A binder for this site has to cover aromatic rings and accommodate nearby lysines, whose long, greasy stems end in a positive charge. The surface belongs to a DUF19 domain-containing protein from Bdellovibrio sp., and the design facing it is a 90-residue minibinder. All structures and binding outcomes here are computed predictions, and none comes from an experiment.

Target sequence: MSVIYKSLILFGLILTAGFAQAKPFTACIQDTQIKHRMERDESIQACFKTHKAFLGSDNCFNQVRNLREAQQSANLSESLKFICFYEASIFQNIKTCLIRADEFKNADNHDEAVFHCYKQFQDKLTKKECNDTAKKLIYPAKKDYLLQHCANNY

Starting binder: GLSDEQIRNQLAVVARALKAATERLGRPVTSDELEEIARRVLEAYAQVMDLSPPDVDEASVEKFLRLARAMKAWYDKHGGDPVDFLNQLD

A model of the two together, with the target as the first chain:
């Protein structure tokens, strides 16, 4: 056995270990299936957090939509969407951000996401874009507040 | 914490929302409905102004809600415009 053969085995192990340390998202989700429901749901959230850069915005939300556990639990679904929106997404403009804010079904989560979009882009908005953002808010008191703010400051 | 001017300005927003809600419902708002209106106004204010817990402390929130409840009680009794409650605080 040559030193080259042992060096190739060691190099292959190092390279494989480098990739194997980042368990694929699908395998991460599969490994949660044997856990008790509460532990399973926490582990699913950890999978999304660990793989947020790989998933990106569109794929992250698609994974939530297609996940049976999220279809069966509004709390889990909203928690995973939170990860997708705040951790996996980089929004290029207000329109893209507001489209993803609509993924939230809970009114508090939805309006918080809309305000996040406003704050991220507030220095780049026209008055019309400010008003259109405010109109996305579900709570009437918050909608009226932001509309008045747009009128006074844009 | 929030200044008296900040609290008064946001109570004026609550007054407008309180009047509009009363007219839409055709009845006085409940205490829970008022508290929801007041909390949503303050949340929107904090979001727009980028305020954090040291600025929006528990004492400021309690003072704001206490005054909002007093304004509702005044408005339920007197009618008219709930902003007039604020004019009487001076």
């Amino acid at each position: 056995m040559s030193v080259i053969y042992k060096s190739l085995i060691l190099f292959g192990l190092i390279l494989t270990a480098g990739f194997a340390q980042a368990k694929p998202f699908t395998a991460c989700i599969q490994d949660t299936q044997i856990k008790h429901r509460m532990e399973r749901d926490e582990s699913i959230q950890a999978c999304f957090k660990t793989h947020k850069a790989f998933l990106g915005s569109d794929n992250c939300f698609n994974q939530v939509r297609n996940l049976r556990e999220a279809q069966q639990s509004a709390n889990l679904s909203e928690s995973l969407k939170f990860i997708c929106f705040y951790e996996a997404s980089i929004f290029q403009n207000i329109k893209t951000c507001l489209i993803r804010a609509d993924e939230f079904k809970n009114a508090d989560n939805h309006d918080e996401a809309v305000f996040h979009c406003y704050k991220q882009f507030q220095d780049k908005l026209t008055k019309k874009e400010c008003n259109d953002t405010a109109k996305k808010l579900i709570y009437p008191a918050k909608k009226d507040y932001l509309l008045q703010h747009c009128a006074n400051n844009y | 914490g929030l200044s008296d001017e900040q609290i008064r300005n946001q109570l004026a927003v609550v007054a407008r929302a309180l009047k509009a809600a009363t007219e839409r419902l055709g009845r006085p708002v409940t205490s829970d409905e008022l508290e929801e209106i007041a909390r949503r106004v303050l949340e929107a204010y904090a979001q727009v102004m980028d305020l954090s817990p040291p600025d929006v402390d528990e004492a400021s929130v309690e003072k704001f809600l206490r005054l909002a409840r007093a304004m509702k009680a005044w408005y339920d009794k007197h009618g008219g415009d709930p902003v007039d409650f604020l004019n009487q605080l001076d």

Each round mutates the working design, meaning the best binder so far.

What happens with Ala44Gln, in the binder's second helix? Predicted binding is weaker. Ala44 nestles against the target's Phe115, Lys142 and Tyr145, whereas the glutamine variant cannot be placed reliably. A longer, polar side chain probably fits poorly in the space that the methyl group occupies.

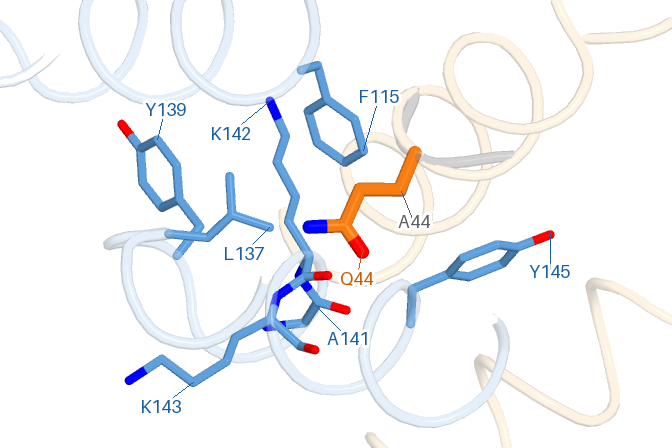
Ala44Gln is laid onto the earlier pose, with the old side chain gray, the new one orange, and target residues including Phe115, Lys142 and Tyr145 blue. These views use one predicted model apiece and draw its polar contacts as dashes; the text counts only contacts that most of the models share.

How does the charge reversal Glu43Lys fare? Its predicted effect is negative. Glu43, also in the second helix, lies against target Lys142 and forms a salt bridge with it. The variant has no dependable pose, but replacing an attraction with a pair of positive charges is a likely cause of the loss.

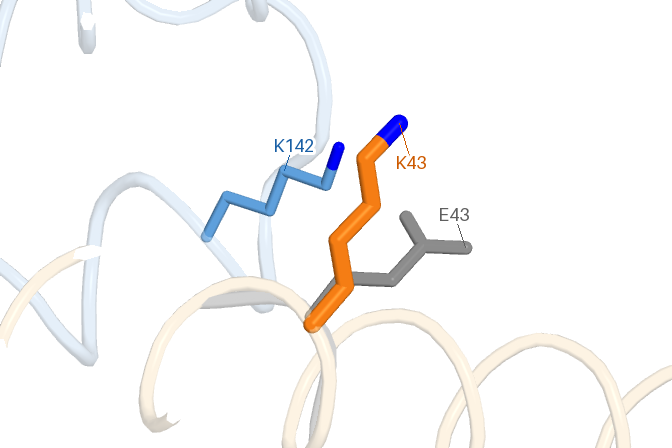
Glu43Lys is overlaid on the earlier pose beside target Lys142.

What does Gln10Leu do in the first helix? It is predicted to be damaging. Gln10 both touches target Tyr145 and hydrogen-bonds to it. Leucine could offer the ring a nonpolar surface but cannot make that bond, which may explain the result, although its own contacts are uncertain.

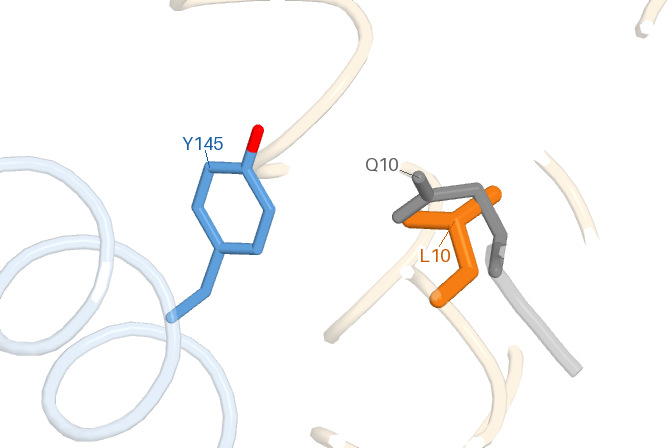
Gln10Leu is shown with target Tyr145.

And Ala44Val? Predicted binding weakens, and no clear bound arrangement emerges. Valine is nonpolar like alanine, so polarity alone cannot account for the trouble at this position. Its branched side chain may crowd the target's Phe115, Lys142 and Tyr145, and it is also less suited to a helix.

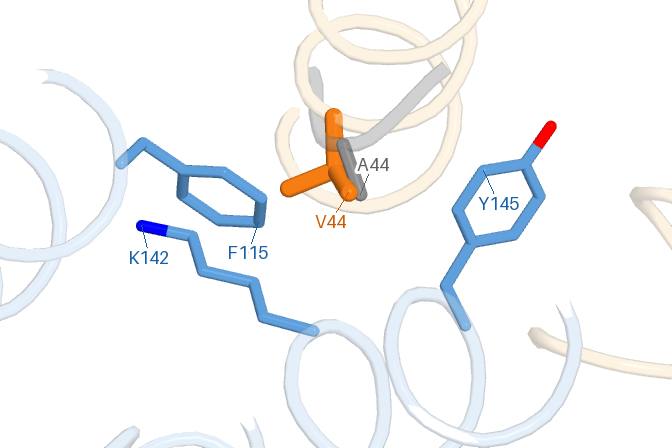
Ala44Val appears among target Phe115, Lys142 and Tyr145.

What comes of pairing Ala44Leu with Gln47Leu? The predicted effect is negative. The original residues, a helical turn apart, both touch target Phe115, and the leucines cannot be located with confidence. Crowding at position 44 would fit the earlier rounds, but the effects of these mutations cannot be separated.

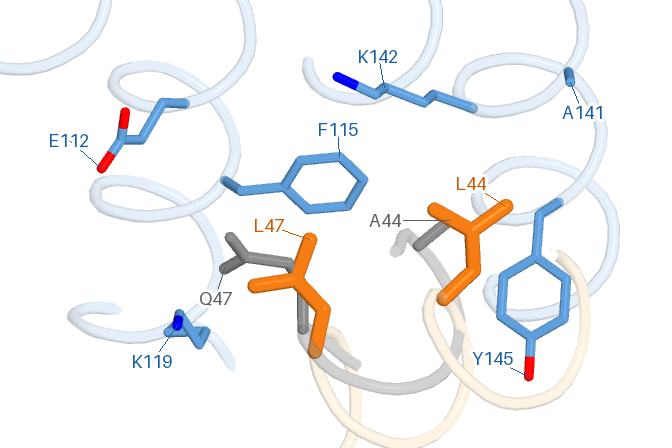
Ala44Leu and Gln47Leu are drawn with target residues including Phe115, Lys119, Lys142 and Tyr145.

How does the design respond to Val41Ile in the second helix? Predicted binding is much stronger, and the mutation enters the working design. Valine and isoleucine both rest against target Tyr145, so the contacts alone do not explain so large a gain. The extra carbon may fill the space beside the ring more snugly, or isoleucine may better support the helix.

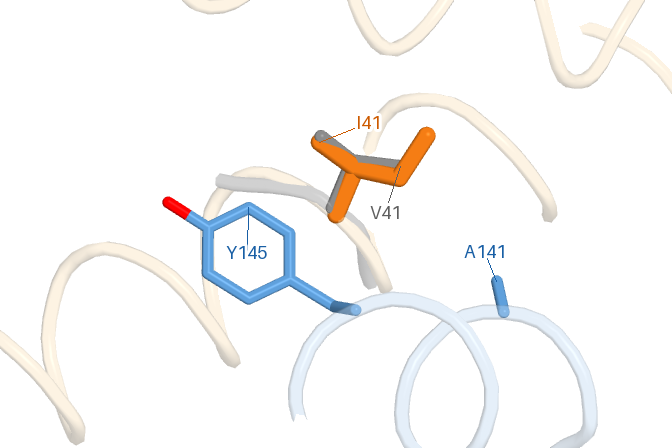
Val41Ile is shown beside target Ala141 and Tyr145.

What follows from Asp50Gln, in the loop after the second helix? It is predicted to be severely damaging. In the working design, Asp50 forms a salt bridge with target Lys119. Neutral glutamine gives up that charge pairing, which may matter in this version of the binder, though the variant's pose is too uncertain to confirm it.

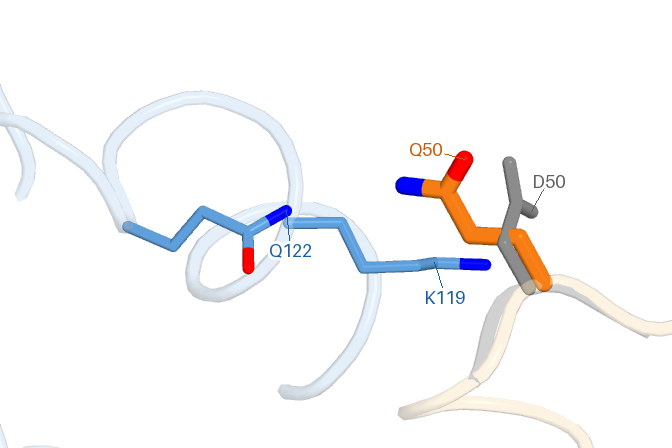
Asp50Gln is laid onto the earlier pose near target Lys119 and Gln122.

What if Ile37Val and Val48Phe are made together? Predicted binding is far weaker, with no trustworthy placement on the target. Both sit in the second helix, where Ile37 only grazes target Ala141 and Val48 lies against target Tyr145 and His149. A phenyl ring may be too bulky there, but shortening Ile37 could also disturb the binder's own packing.

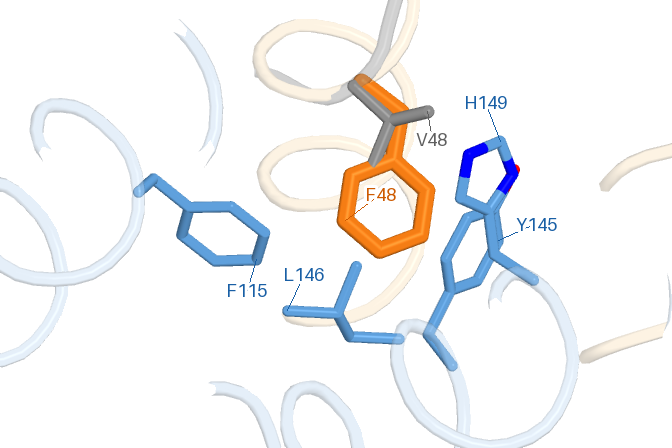
Val48Phe is overlaid on the earlier pose with target Phe115, Tyr145, Leu146 and His149.

Where do Arg40Tyr and Glu43Asp lead? Their predicted effect is strongly negative. Arg40, in the second helix, forms a salt bridge with target Asp108, hydrogen-bonds to target Tyr139, and lies along both that ring and target Lys142. The new contacts are unresolved. Tyrosine cannot keep the salt bridge, and the shorter aspartate may reach Lys142 less easily than Glu43, so either mutation could contribute.

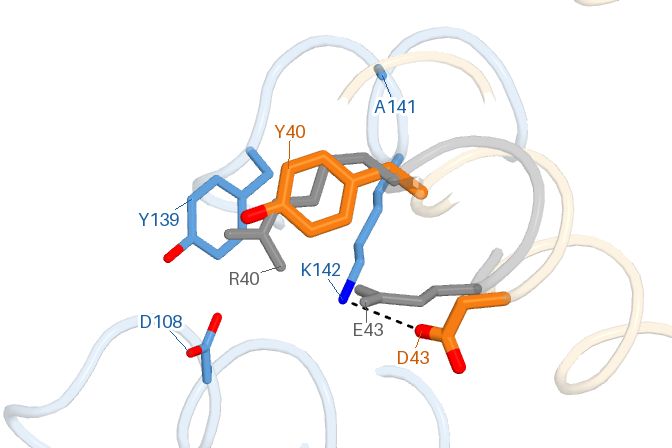
Arg40Tyr and Glu43Asp appear with target Asp108, Tyr139, Ala141 and Lys142.

What is the effect of Tyr45Val in the second helix? This mutation is predicted to be highly damaging. Valine still touches target Tyr145, as the binder's tyrosine does, but that target ring loses its hydrogen bond with Gln10 and its contact with Ile41. Binder Ile41 now meets target Ala141, and binder Arg16 hydrogen-bonds to target Gln148. The smaller side chain seems to let the interface shift, with the new contacts failing to repay the lost ones.

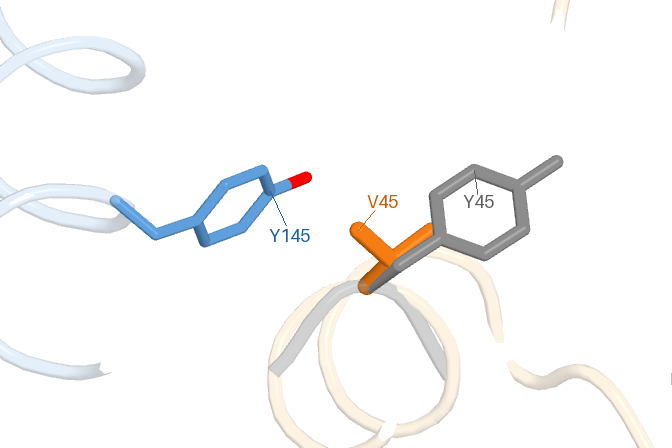
Tyr45Val is shown against target Tyr145.

How do Arg40Lys and Gln47Lys perform together? Predicted binding is weaker. Lys40 stays against target Tyr139 and Lys142 but lacks arginine's salt bridge and hydrogen bond. Lys47 still touches target Phe115 and trades a hydrogen bond to target Lys119 for a salt bridge with target Glu112. Binder Val48 gains a contact with target Tyr118 and a backbone hydrogen bond to Lys119. However, Ile41 again moves from Tyr145 to Ala141 and the Gln10 hydrogen bond disappears, losses that may outweigh the gains.

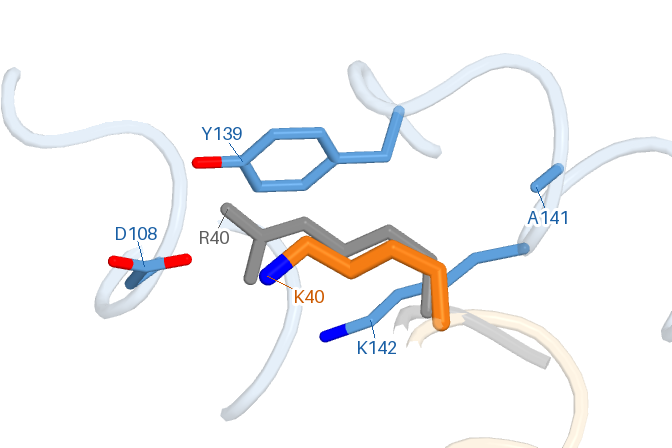
Arg40Lys is drawn with target Asp108, Tyr139, Ala141 and Lys142.

What about Glu36Arg with Glu43Gly, both in the second helix? The pair has a large negative predicted effect and leaves the binding geometry in doubt. Glu36 only brushes target Tyr139, while Glu43 supplies the salt bridge to target Lys142. Glycine removes that side chain and tends to loosen helices, though the added positive charge at position 36 may share the blame.

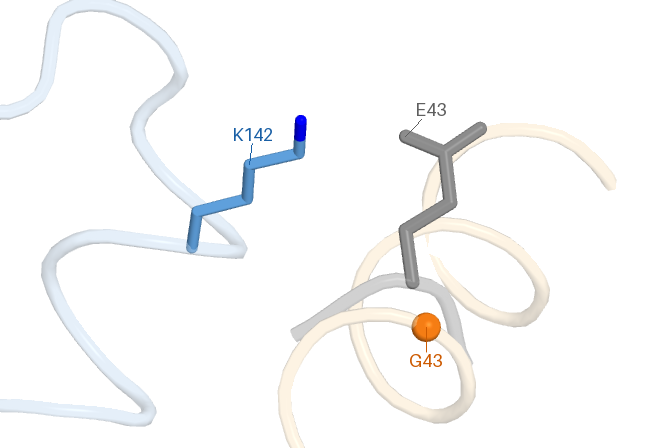
Glu43Gly appears next to target Lys142.

What does Arg40His bring? It is predicted to be highly advantageous and joins the working design. Histidine remains against target Tyr139 and Lys142, without the salt bridge to Asp108 or the hydrogen bond to Tyr139. Arginine holds a positive charge close to Lys142, so a compact, mostly neutral ring plausibly keeps the packing while easing repulsion. Tyrosine is neutral too, but it is larger and is tested only alongside another mutation.

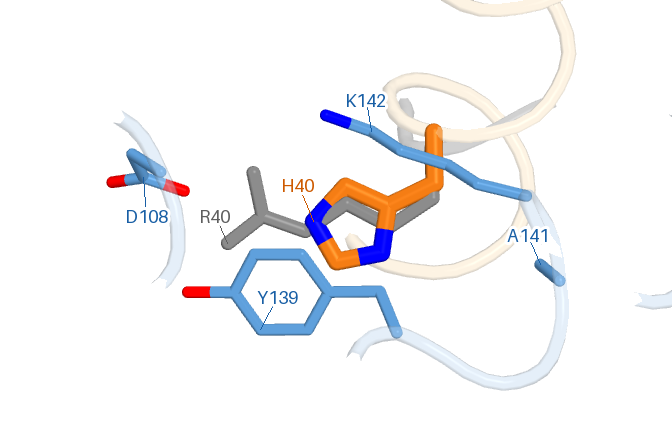
Arg40His is shown with target Asp108, Tyr139, Ala141 and Lys142.

What happens when Leu25Arg accompanies Asp50Gln? Predicted binding is stronger, and both mutations are carried forward. Position 25, in the first helix, makes no lasting target contact with either side chain. Gln50 still lies against target Lys119 but loses the salt bridge, so the contacts do not explain the gain. Since Asp50Gln alone is severely damaging in the earlier prediction, its effect may depend on His40 or Arg25, or a benefit from Arg25 may mask its cost.

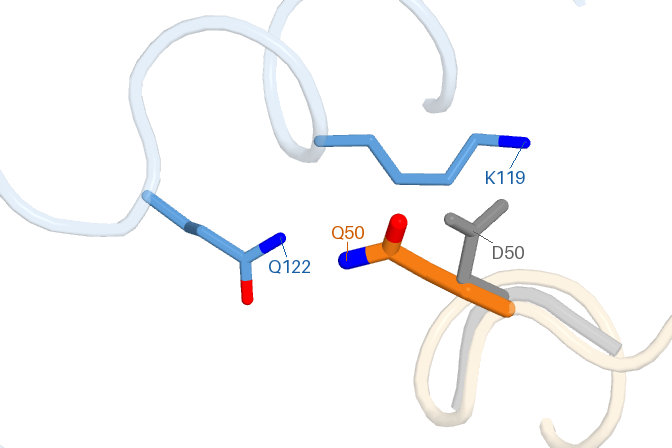
Asp50Gln is drawn near target Lys119 and Gln122.

How does Tyr45Arg turn out? The predicted effect is negative, so tyrosine stays. Arginine also lies against target Tyr145, but binder Gln10 loses both its hydrogen bond and its packing there. New binder contacts run from Arg16 to target Gln148, from Ile41 to target Ala141 and from Val48 to target Phe115. The resemblance to the valine round suggests that the binder's tyrosine helps hold its neighbors in position around Tyr145.

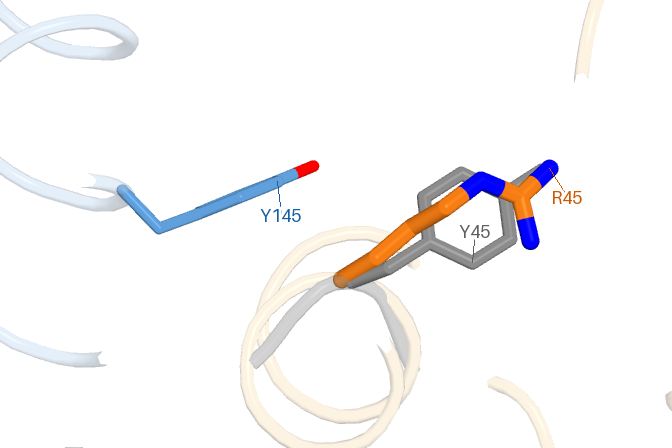
Tyr45Arg appears beside target Tyr145.

The best design overall carries Leu25Arg, Arg40His, Val41Ile and Asp50Gln. Its predicted binding is much stronger than that of the starting binder, and its interface is modelled with confidence.

Final binder: GLSDEQIRNQLAVVARALKAATERRGRPVTSDELEEIARHILEAYAQVMQLSPPDVDEASVEKFLRLARAMKAWYDKHGGDPVDFLNQLD

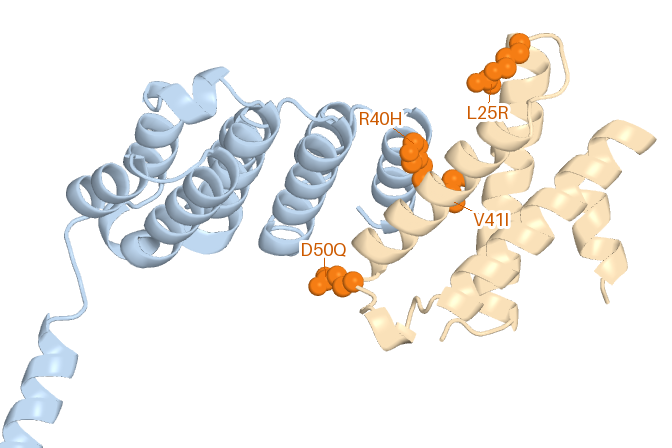
The whole final complex shows the target in pale blue and the binder in pale orange, with side chains that differ from the start as orange spheres.

The predictions favor a binder that surrounds target Tyr145, with a hydrogen-bonding glutamine at position 10, an aromatic tyrosine at 45, isoleucine at 41, and compact nonpolar side chains at 13, 44 and 48. Of these, Val13 is untested and Val48 is changed only in a pair. Beside target Lys142, they favor a negative glutamate at 43 and a mostly neutral histidine at 40, which also covers target Tyr139. Gln47 touches target Phe115 and hydrogen-bonds to target Lys119, while glutamine at 50 is favored only in the company of Arg25 and His40.

The changes to avoid, by the same predictions, are side chains larger than alanine at 44, positive charge next to Lys142, and replacements that draw Gln10 or Ile41 away from Tyr145, even when they add contacts elsewhere.